# A nanobody against a YCII-related domain protein

Target sequence: MRYLVSVIDDKSNPGSTDRQPAISAFNERLIAEGYWVFAGGLADTDAATVIDNRGEQAVFSDGPFVESKEYLAGVWVWEAPDLDVALKLAAEASKVCDRKIEVRPFQ

Starting nanobody (VHH) sequence: EVQLVESGGGLVQAGGSLGLSCSASGLDFSTYDMGWYRQAPGKQREFVARISIRGRARYADTVKGRFTISRDNAKNTVYLQMNSLKPEDTAVYYCSSDSRIFRNYWGQGTLVTVSS

In silico complex, binder last:
Amino acid sequence: MRYLVSVIDDKSNPGSTDRQPAISAFNERLIAEGYWVFAGGLADTDAATVIDNRGEQAVFSDGPFVESKEYLAGVWVWEAPDLDVALKLAAEASKVCDRKIEVRPFQ
Amino acid sequence: EVQLVESGGGLVQAGGSLGLSCSASGLDFSTYDMGWYRQAPGKQREFVARISIRGRARYADTVKGRFTISRDNAKNTVYLQMNSLKPEDTAVYYCSSDSRIFRNYWGQGTLVTVSS
Repeated sequence: MRYLVSVIDDKSNPGSTDRQPAISAFNERLIAEGYWVFAGGLADTDAATVIDNRGEQAVFSDGPFVESKEYLAGVWVWEAPDLDVALKLAAEASKVCDRKIEVRPFQ
Repeated sequence: EVQLVESGGGLVQAGGSLGLSCSASGLDFSTYDMGWYRQAPGKQREFVARISIRGRARYADTVKGRFTISRDNAKNTVYLQMNSLKPEDTAVYYCSSDSRIFRNYWGQGTLVTVSS
């Protein structure tokens, strides 16, 4: 099963230490153990555009679709046998990234 | 091959100023958020400043008001202007493509020493 695994960042605490060596080691382990499908960091929310074309005209708005203190900083896609495995990996990911992690199953 | 090369480090007196630069090659520079990190002896590498692809700057609390990050996409270069330097700012300063959860590219670092 595939899971969307989102890394959540906080505008009030942009991170105080470099987590990249730990994140790199974790990604290498995910690849070696067959869980890693995709990973990508996201540009800052000031690069977002919202498009709404449900009406007669398309509306293009700068910024994220909602103003929030928390925002997605990056995502993984994991292939794991079940949710219990995905949640155990996500608990490790949360310590590695020093950030909140959200796990959502694909359907 | 991606390369990030820092320059401008050196010895400076407390209260002084120093400008760092980082030249990037082998990547599509204008599509990367860029950052500066620093590592003092015996400490973990810490965030200093980040500049988004749209030019929005963010700073660590310890450097706000003293440091300014900027970028020149035409020259594939990111800058760190450091003013009102303190001995606590002594560190190796690293340029980075700041991609948070997957492989960042890192420079080799440039040493900044602030003497009292």

The target was a YCII-related domain-containing protein from Streptosporangiaceae, and the sequence may be just one domain of it. The site took in a loop from Pro14 to Asp18, a helix bearing Gln20 and Ile23, strands including Val7, Ala39 to Gly41 and Ala73 to Trp76, and an acidic stretch around Asp44 and Asp46. The starting nanobody set CDR3 against the strands and helix, CDR1 and CDR2 against the acidic stretch, and framework residues against target Asp18.

All structures and binding outcomes here were predicted by computation, and none was measured in an assay. Residues are numbered sequentially along each chain, not by an antibody scheme. A script chose the replacements, and each design was built on and compared with the best one so far, called the reference.

## The Gln20 helix, the Pro14 loop and the strands

Design 1 carried N104T in CDR3, and weaker binding was computed for it. Binder Asn104 had packed against target Gln20 and formed a hydrogen bond with it. Threonine branches close to the backbone and may have reached Gln20 less well, but the variant could not be placed reliably on the target. The starting nanobody remained the reference.

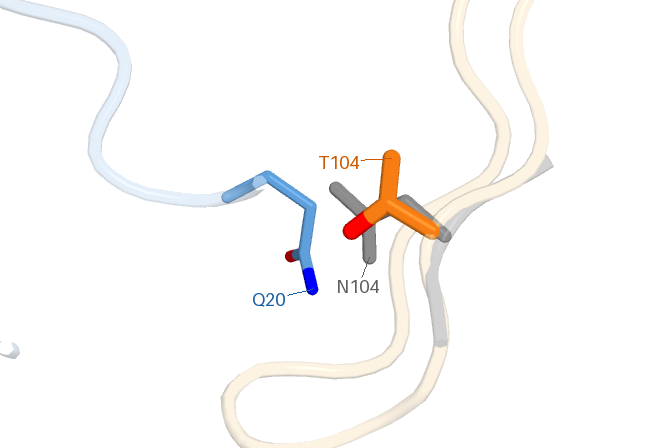
N104T beside target Gln20, laid onto the earlier pose, with the old side chain gray, the new one orange and target residues blue. Dashes in these pictures mark polar contacts in a single prediction; the text goes by what most predictions agree on, which may be fewer bonds.

Given R58P in CDR2, the model expected improved binding for design 2. Binder Arg58 had formed a salt bridge with target Asp44, but also sat near the like charge of target Lys11. Proline gave up both and packed against target Pro14. Binder Phe47 came to rest on target Gly15, Arg50 gained a hydrogen bond to the Pro14 backbone, and Asp33 packed on target Ala43, while Tyr37 lost its packing on Asp18. A compact, uncharged residue probably let the nanobody settle closer to this loop. Design 2 became the reference.

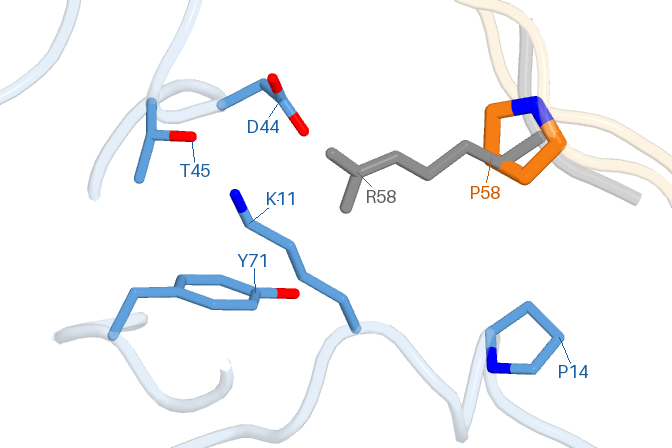
R58P with target Lys11, Pro14 and Asp44.

Design 3, with F102H in CDR3, was compared with the new reference, and its predicted binding was much worse. Binder Phe102 had lain across target Ile23, Ala39 to Gly41 and Gly74 to Trp76. Glycines leave the backbone of a strand exposed, making a flat bed for an aromatic ring. The smaller, more polar histidine presumably could not fill the same role in this setting, and no dependable pose emerged.

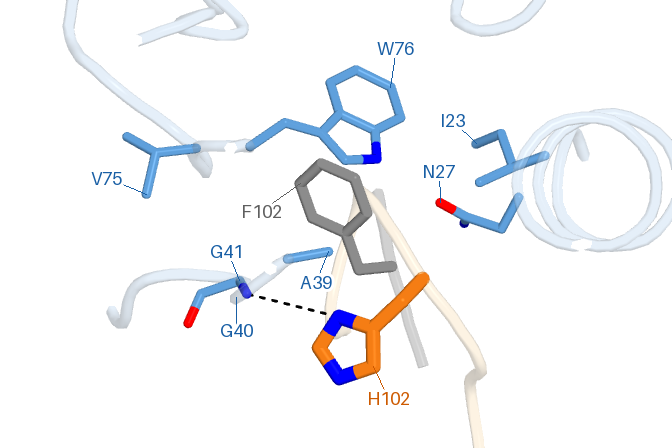
F102H with target Ile23, Ala39 to Gly41, Val75 and Trp76.

Design 4 combined D33N, R54H and N104K, which according to the structural model greatly decreased binding. In CDR1, binder Asp33 had a hydrogen bond to the backbone of target Asp44. In CDR2, Arg54 had lain along target Asp46 and Ala47, bonded to the Asp46 backbone and Thr49, and formed a salt bridge with Asp62. Binder Asn104 had contacted target Gln20. With all three regions altered and the pose uncertain, no single replacement could be blamed.

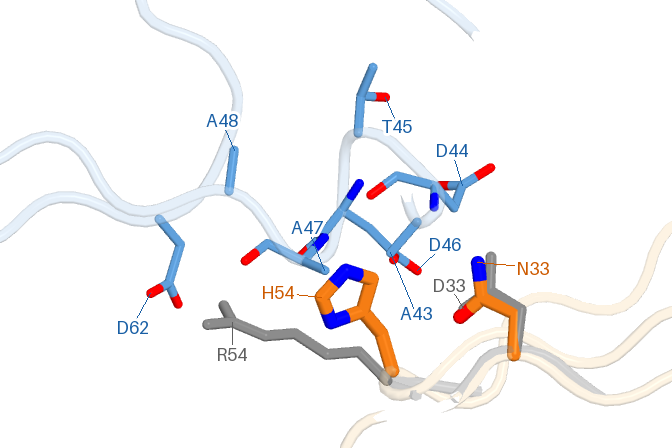
R54H and D33N, laid onto the earlier pose, with target Ala43 to Ala48 and Asp62.

For design 5, bearing R56K, R100I and F102L, the predicted verdict was a severely impaired binder. Binder Arg56 had formed a salt bridge with target Asp44, while Arg100 had one with Asp9 and a hydrogen bond to Tyr71. Lysine kept the charge at 56, but isoleucine could offer neither polar interaction at 100, and leucine removed the flat ring at 102. These were plausible costs, though the model found no trustworthy arrangement in which to check them.

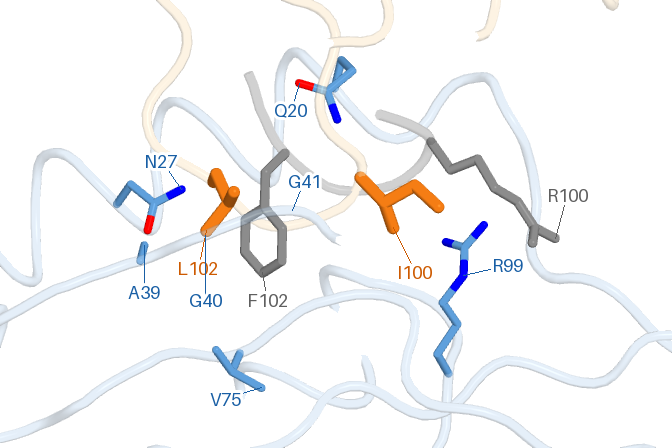
F102L and R100I with target Gln20, Asn27, Ala39 to Gly41, Val75 and Arg99.

## CDR2 along Asp44 and Asp46

Design 6 brought I53S, R54K and Y59K, a predicted improvement on the reference. Binder Ser53 only grazed target Ala47, where isoleucine had packed. Lys54 still lay against target Asp46 but lacked the arginine's polar bonds, and position 59 hardly reached Pro14 before or after. Elsewhere, binder Tyr37 returned to target Asp18, Arg100 traded its hydrogen bond to Tyr71 for one to the Leu42 backbone, and Asp33 moved near the like charge of Asp44. The contacts did not clearly explain the gain. All three replacements were carried forward in the new reference.

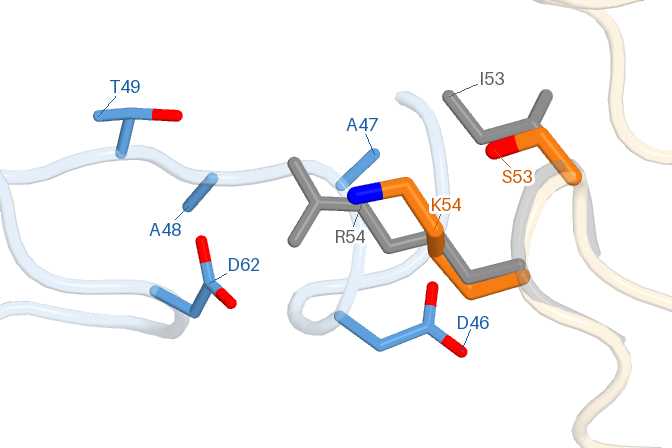
R54K and I53S with target Asp46 to Thr49 and Asp62.

Design 7 paired T31G with S52L, and far weaker binding was computed. Binder Thr31 had only brushed target Ala43, whereas Ser52 had packed against Asp44 and formed a hydrogen bond with Asp46. A small hydroxyl suits a spot between two carboxylates, and leucine would add bulk without a hydrogen bond. That was a possible cause, but glycine may also have loosened CDR1, and the complex was not modelled with confidence.

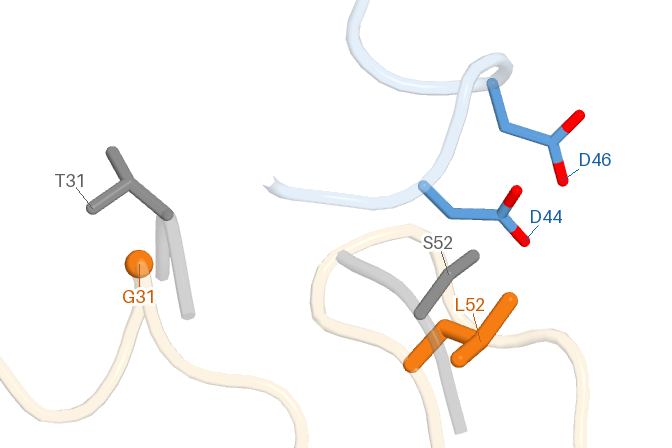
S52L and T31G with target Asp44 and Asp46.

## The CDR3 tip and the CDR2 flank

Given K59Y and N104W, the model expected essentially unaltered binding for design 8. Position 59 stayed at the margin of target Pro14. Binder Trp104 gave up the backbone hydrogen bond that Asn104 had made to target Gln20, and instead packed against Gln20 and Ile23. Meanwhile, binder Phe102 lost contact with target Gly74 and Val75, and Ile101 with target Arg99. Gains on the helix may have been offset by these losses. Design 6 stayed the reference.

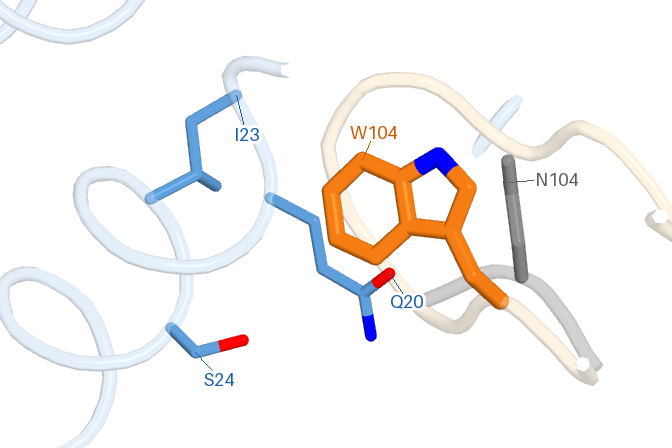
N104W with target Gln20, Ile23 and Ser24.

Design 9 tried F102H alone again, now on the design 6 background, and its predicted binding was judged far worse. Binder Phe102 had still covered target Ile23 and the glycine-rich strands, and the histidine variant again had no reliable pose. The intervening CDR2 replacements had evidently not made up for losing that ring.

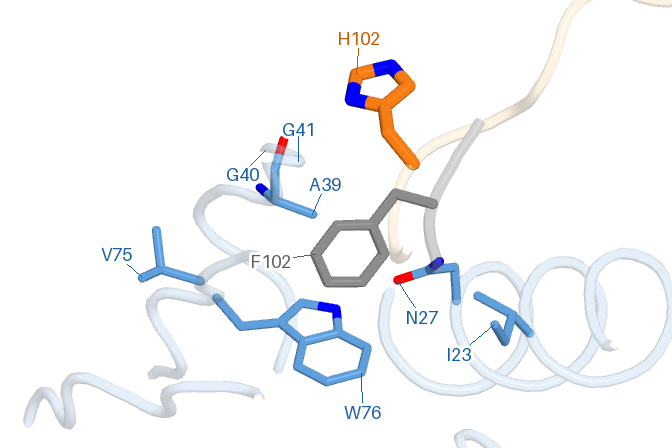
F102H with target Ile23, Asn27, Ala39 to Gly41 and Trp76.

In design 10, the model indicated that R50Y, P58R and K59R sharply decreased binding. Binder Arg50 had donated a hydrogen bond to the backbone of target Pro14, which Pro58 and Lys59 touched only lightly in this reference. Restoring Arg58 undid the replacement favored in design 2, and tyrosine may have been unable to reproduce the Arg50 bond. The pose was too uncertain to separate these effects.

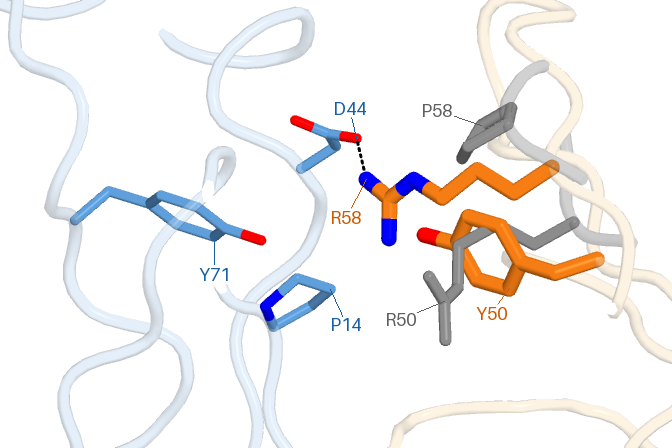
R50Y and P58R with target Pro14, Asp44 and Tyr71.

Design 11, with K54Y, R56P and R103L, was predicted to be a badly impaired binder. Binder Lys54 had rested on target Asp46, Arg56 had paired with Asp44, and Arg103 had skimmed Gln20. The replacements removed three positive charges, two of them facing aspartates, and proline could also have distorted CDR2. Lost charge pairing was a reasonable inference, although no credible pose was available to support it.

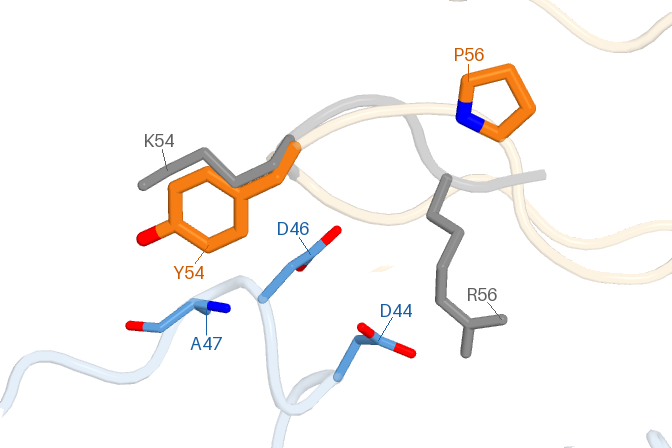
K54Y and R56P, laid onto the earlier pose, with target Asp44, Asp46 and Ala47.

Design 12 joined F102H with N104W and was computed to be a step up from the reference. Binder His102 left most of the phenylalanine's footprint, packing on target Trp36 and Ala39 and forming a hydrogen bond with the Ala39 backbone. Trp104 covered target Gln20 and Ile23. Binder Ile101 shifted from target Ala73 and Arg99 onto Gly40 and Val75, and its backbone gained a hydrogen bond to Asn27.

Trp104 was the only difference from design 9, so the effect of histidine depended on its neighbor. Tryptophan and isoleucine apparently took over much of the surface that Phe102 had covered, freeing histidine for a polar role at the strand's edge. Design 12 became the reference.

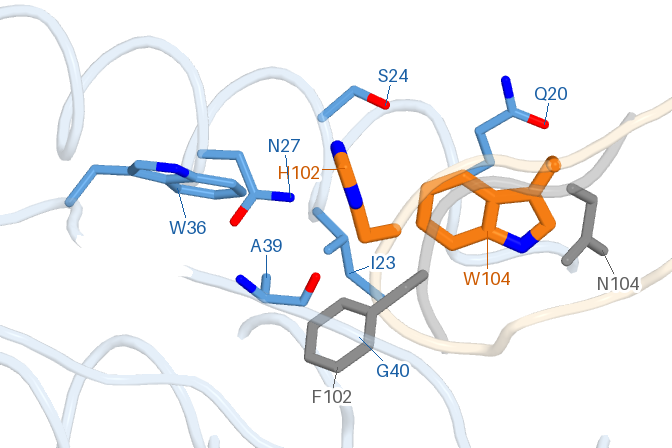
F102H and N104W with target Gln20, Ile23, Asn27, Trp36 and Ala39.

Design 13 introduced D33I, I101L and H102F, for which much weaker binding was computed. Binder Ile101 had fitted against target Val7, Gly40 and Gly74 to Trp76, and leucine changed that shape. Phenylalanine could not make the side-chain hydrogen bonds open to His102 near target Ala39, and isoleucine removed the polar group facing the Asp44 backbone. Any of these might have mattered, and the model did not settle on a pose.

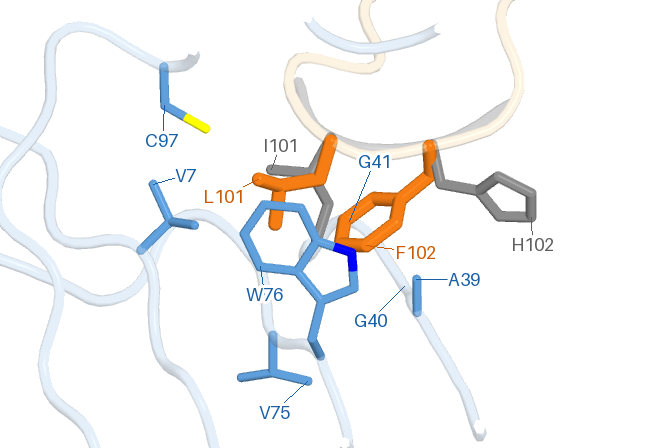
I101L and H102F with target Val7, Ala39 to Gly41, Val75 and Trp76.

## CDR1 beside Ala43 and Asp44

Given D33S alone, the model expected greatly diminished binding for design 14. Binder Asp33 had packed on target Ala43 and bonded to the Asp44 backbone, despite the nearby like charge. Serine formed a hydrogen bond with Asp44 but kept neither original contact. Binder Arg100 gained a salt bridge with Asp44, while Phe47 lost its backbone hydrogen bond to target Ser16. The aspartate's hold on the backbone seemed to be worth more than relief from repulsion.

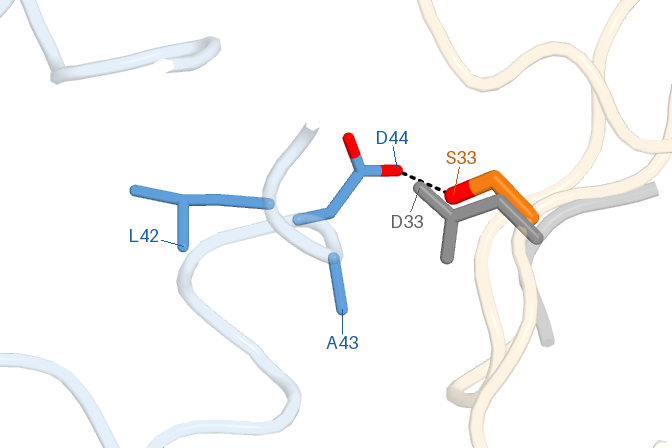
D33S with target Leu42, Ala43 and Asp44.

Design 15, with D33Y, was also set against design 12, and its predicted binding was worse, though by less than with serine. Binder Tyr33 packed on target Asp44 and formed a hydrogen bond with it, which may have softened the loss. Again the Ala43 contact and the backbone bonds to Asp44 and Ser16 were gone, and binder Arg50 now lay near the like charge of target Arg99. Both results suggested that Asp33 helped position the wider interface.

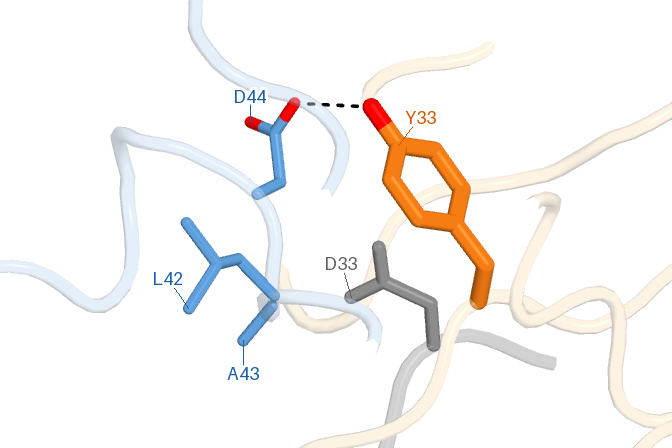
D33Y with target Leu42, Ala43 and Asp44.

Design 16 made the single replacement Y32R, which according to the structural model increased binding. Neither tyrosine nor arginine at this binder position had a steady contact with the target, so the contacts offered no explanation. Longer-range attraction to the acidic site, or an effect on the shape of CDR1, was conceivable but not shown. Design 16 became the reference.

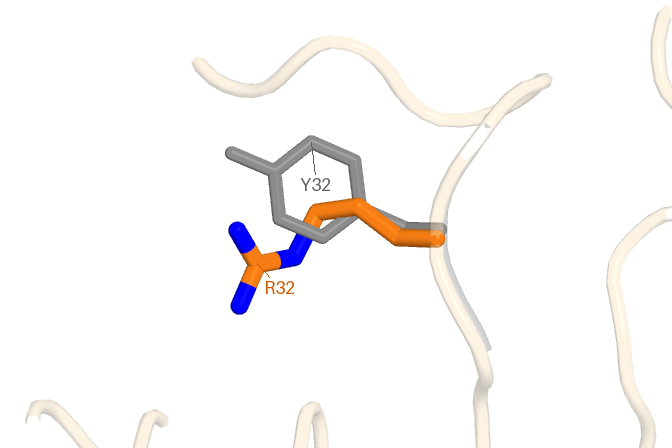
Y32R, with no target residue close enough to be drawn.

## CDR2 and CDR3 together

For design 17, carrying S53H, K59Y and H102A, the computed verdict was a strongly impaired binder. Binder His53 packed on target Ala47, and Tyr59 remained peripheral to Pro14. Ala102 still touched target Ala39 but lost the hydrogen bond to its backbone. Binder Lys54 gained a salt bridge with target Asp62, and binder Ser99 a backbone hydrogen bond with Gly41, yet these did not compensate. Losing the histidine at 102 was a plausible cause, though it was not isolated.

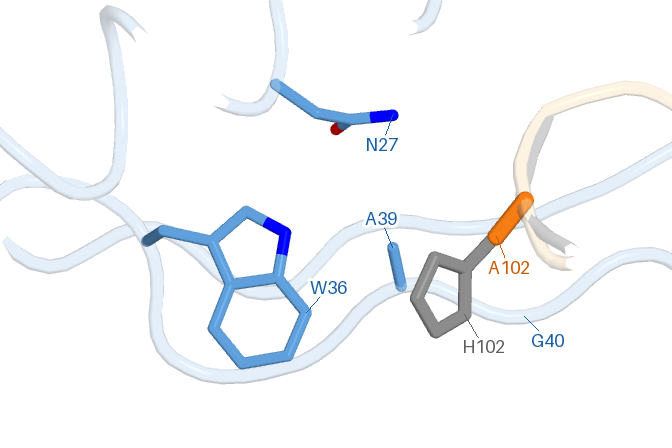
H102A with target Asn27, Trp36, Ala39 and Gly40.

Design 18 combined R56D, K59W and W104S, a large predicted regression from the reference. Aspartate put a negative charge where binder Arg56 had paired with target Asp44. Serine removed the broad ring that had covered target Gln20 and Ile23, and position 59 gained bulk at the fringe of Pro14. The first two changes looked costly on chemical grounds, but the variant's placement was unresolved.

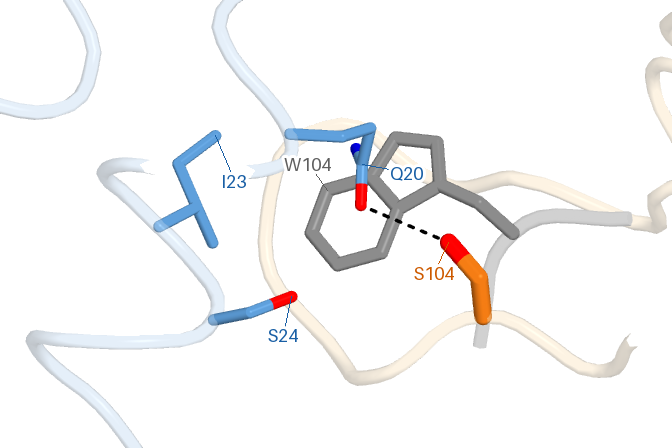
W104S with target Gln20, Ile23 and Ser24.

## The resulting complex

Design 16 was the best overall, with a confidently modelled interface and far better predicted binding than the start. It carried Y32R, I53S, R54K, R58P, Y59K, F102H and N104W.

Final nanobody sequence: EVQLVESGGGLVQAGGSLGLSCSASGLDFSTRDMGWYRQAPGKQREFVARISSKGRAPKADTVKGRFTISRDNAKNTVYLQMNSLKPEDTAVYYCSSDSRIHRWYWGQGTLVTVSS

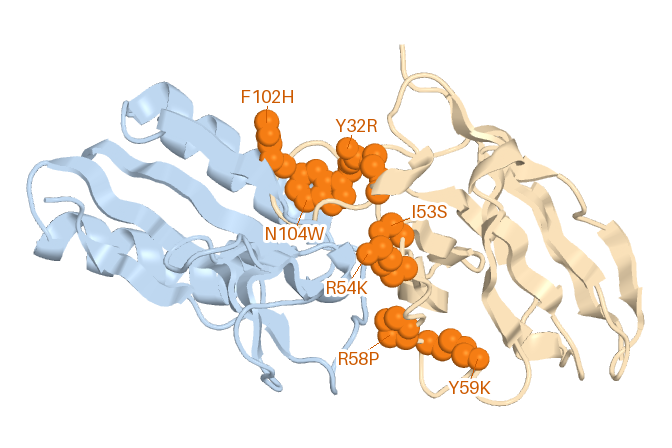
The whole final complex, with the target pale blue, the binder pale orange and the side chains that differ from the start as orange spheres.

## What the target wanted from a binder

The predictions favored nonpolar cover for the target's strands and helix. Binder Ile101 filled the patch around Val7, Gly40 and Val75, Trp104 covered Gln20 and Ile23, and His102 bonded to the Ala39 backbone. Histidine at 102 was favored only alongside Trp104, and with Asn104 phenylalanine was much preferred.

Along the acidic stretch, the clearest preference was for binder Asp33 against the Asp44 backbone. The favored designs also kept a small hydroxyl at 52 and positive side chains at 54, 56 and 100, facing target Asp46, Asp44 and Asp9 respectively, although these were only altered in combinations. At the Pro14 loop, the model preferred proline to arginine at 58, with Phe47 and Arg50 holding the target's backbone. Framework Tyr37, Arg45 and Trp106 met target Asp18 but were never varied, and Arg32 helped without a steady contact.

The predictions argued against replacing Asp33 merely to remove a like-charge pair, stripping positive charge from CDR2, or shrinking the side chain at 102 without other cover for the strands and helix.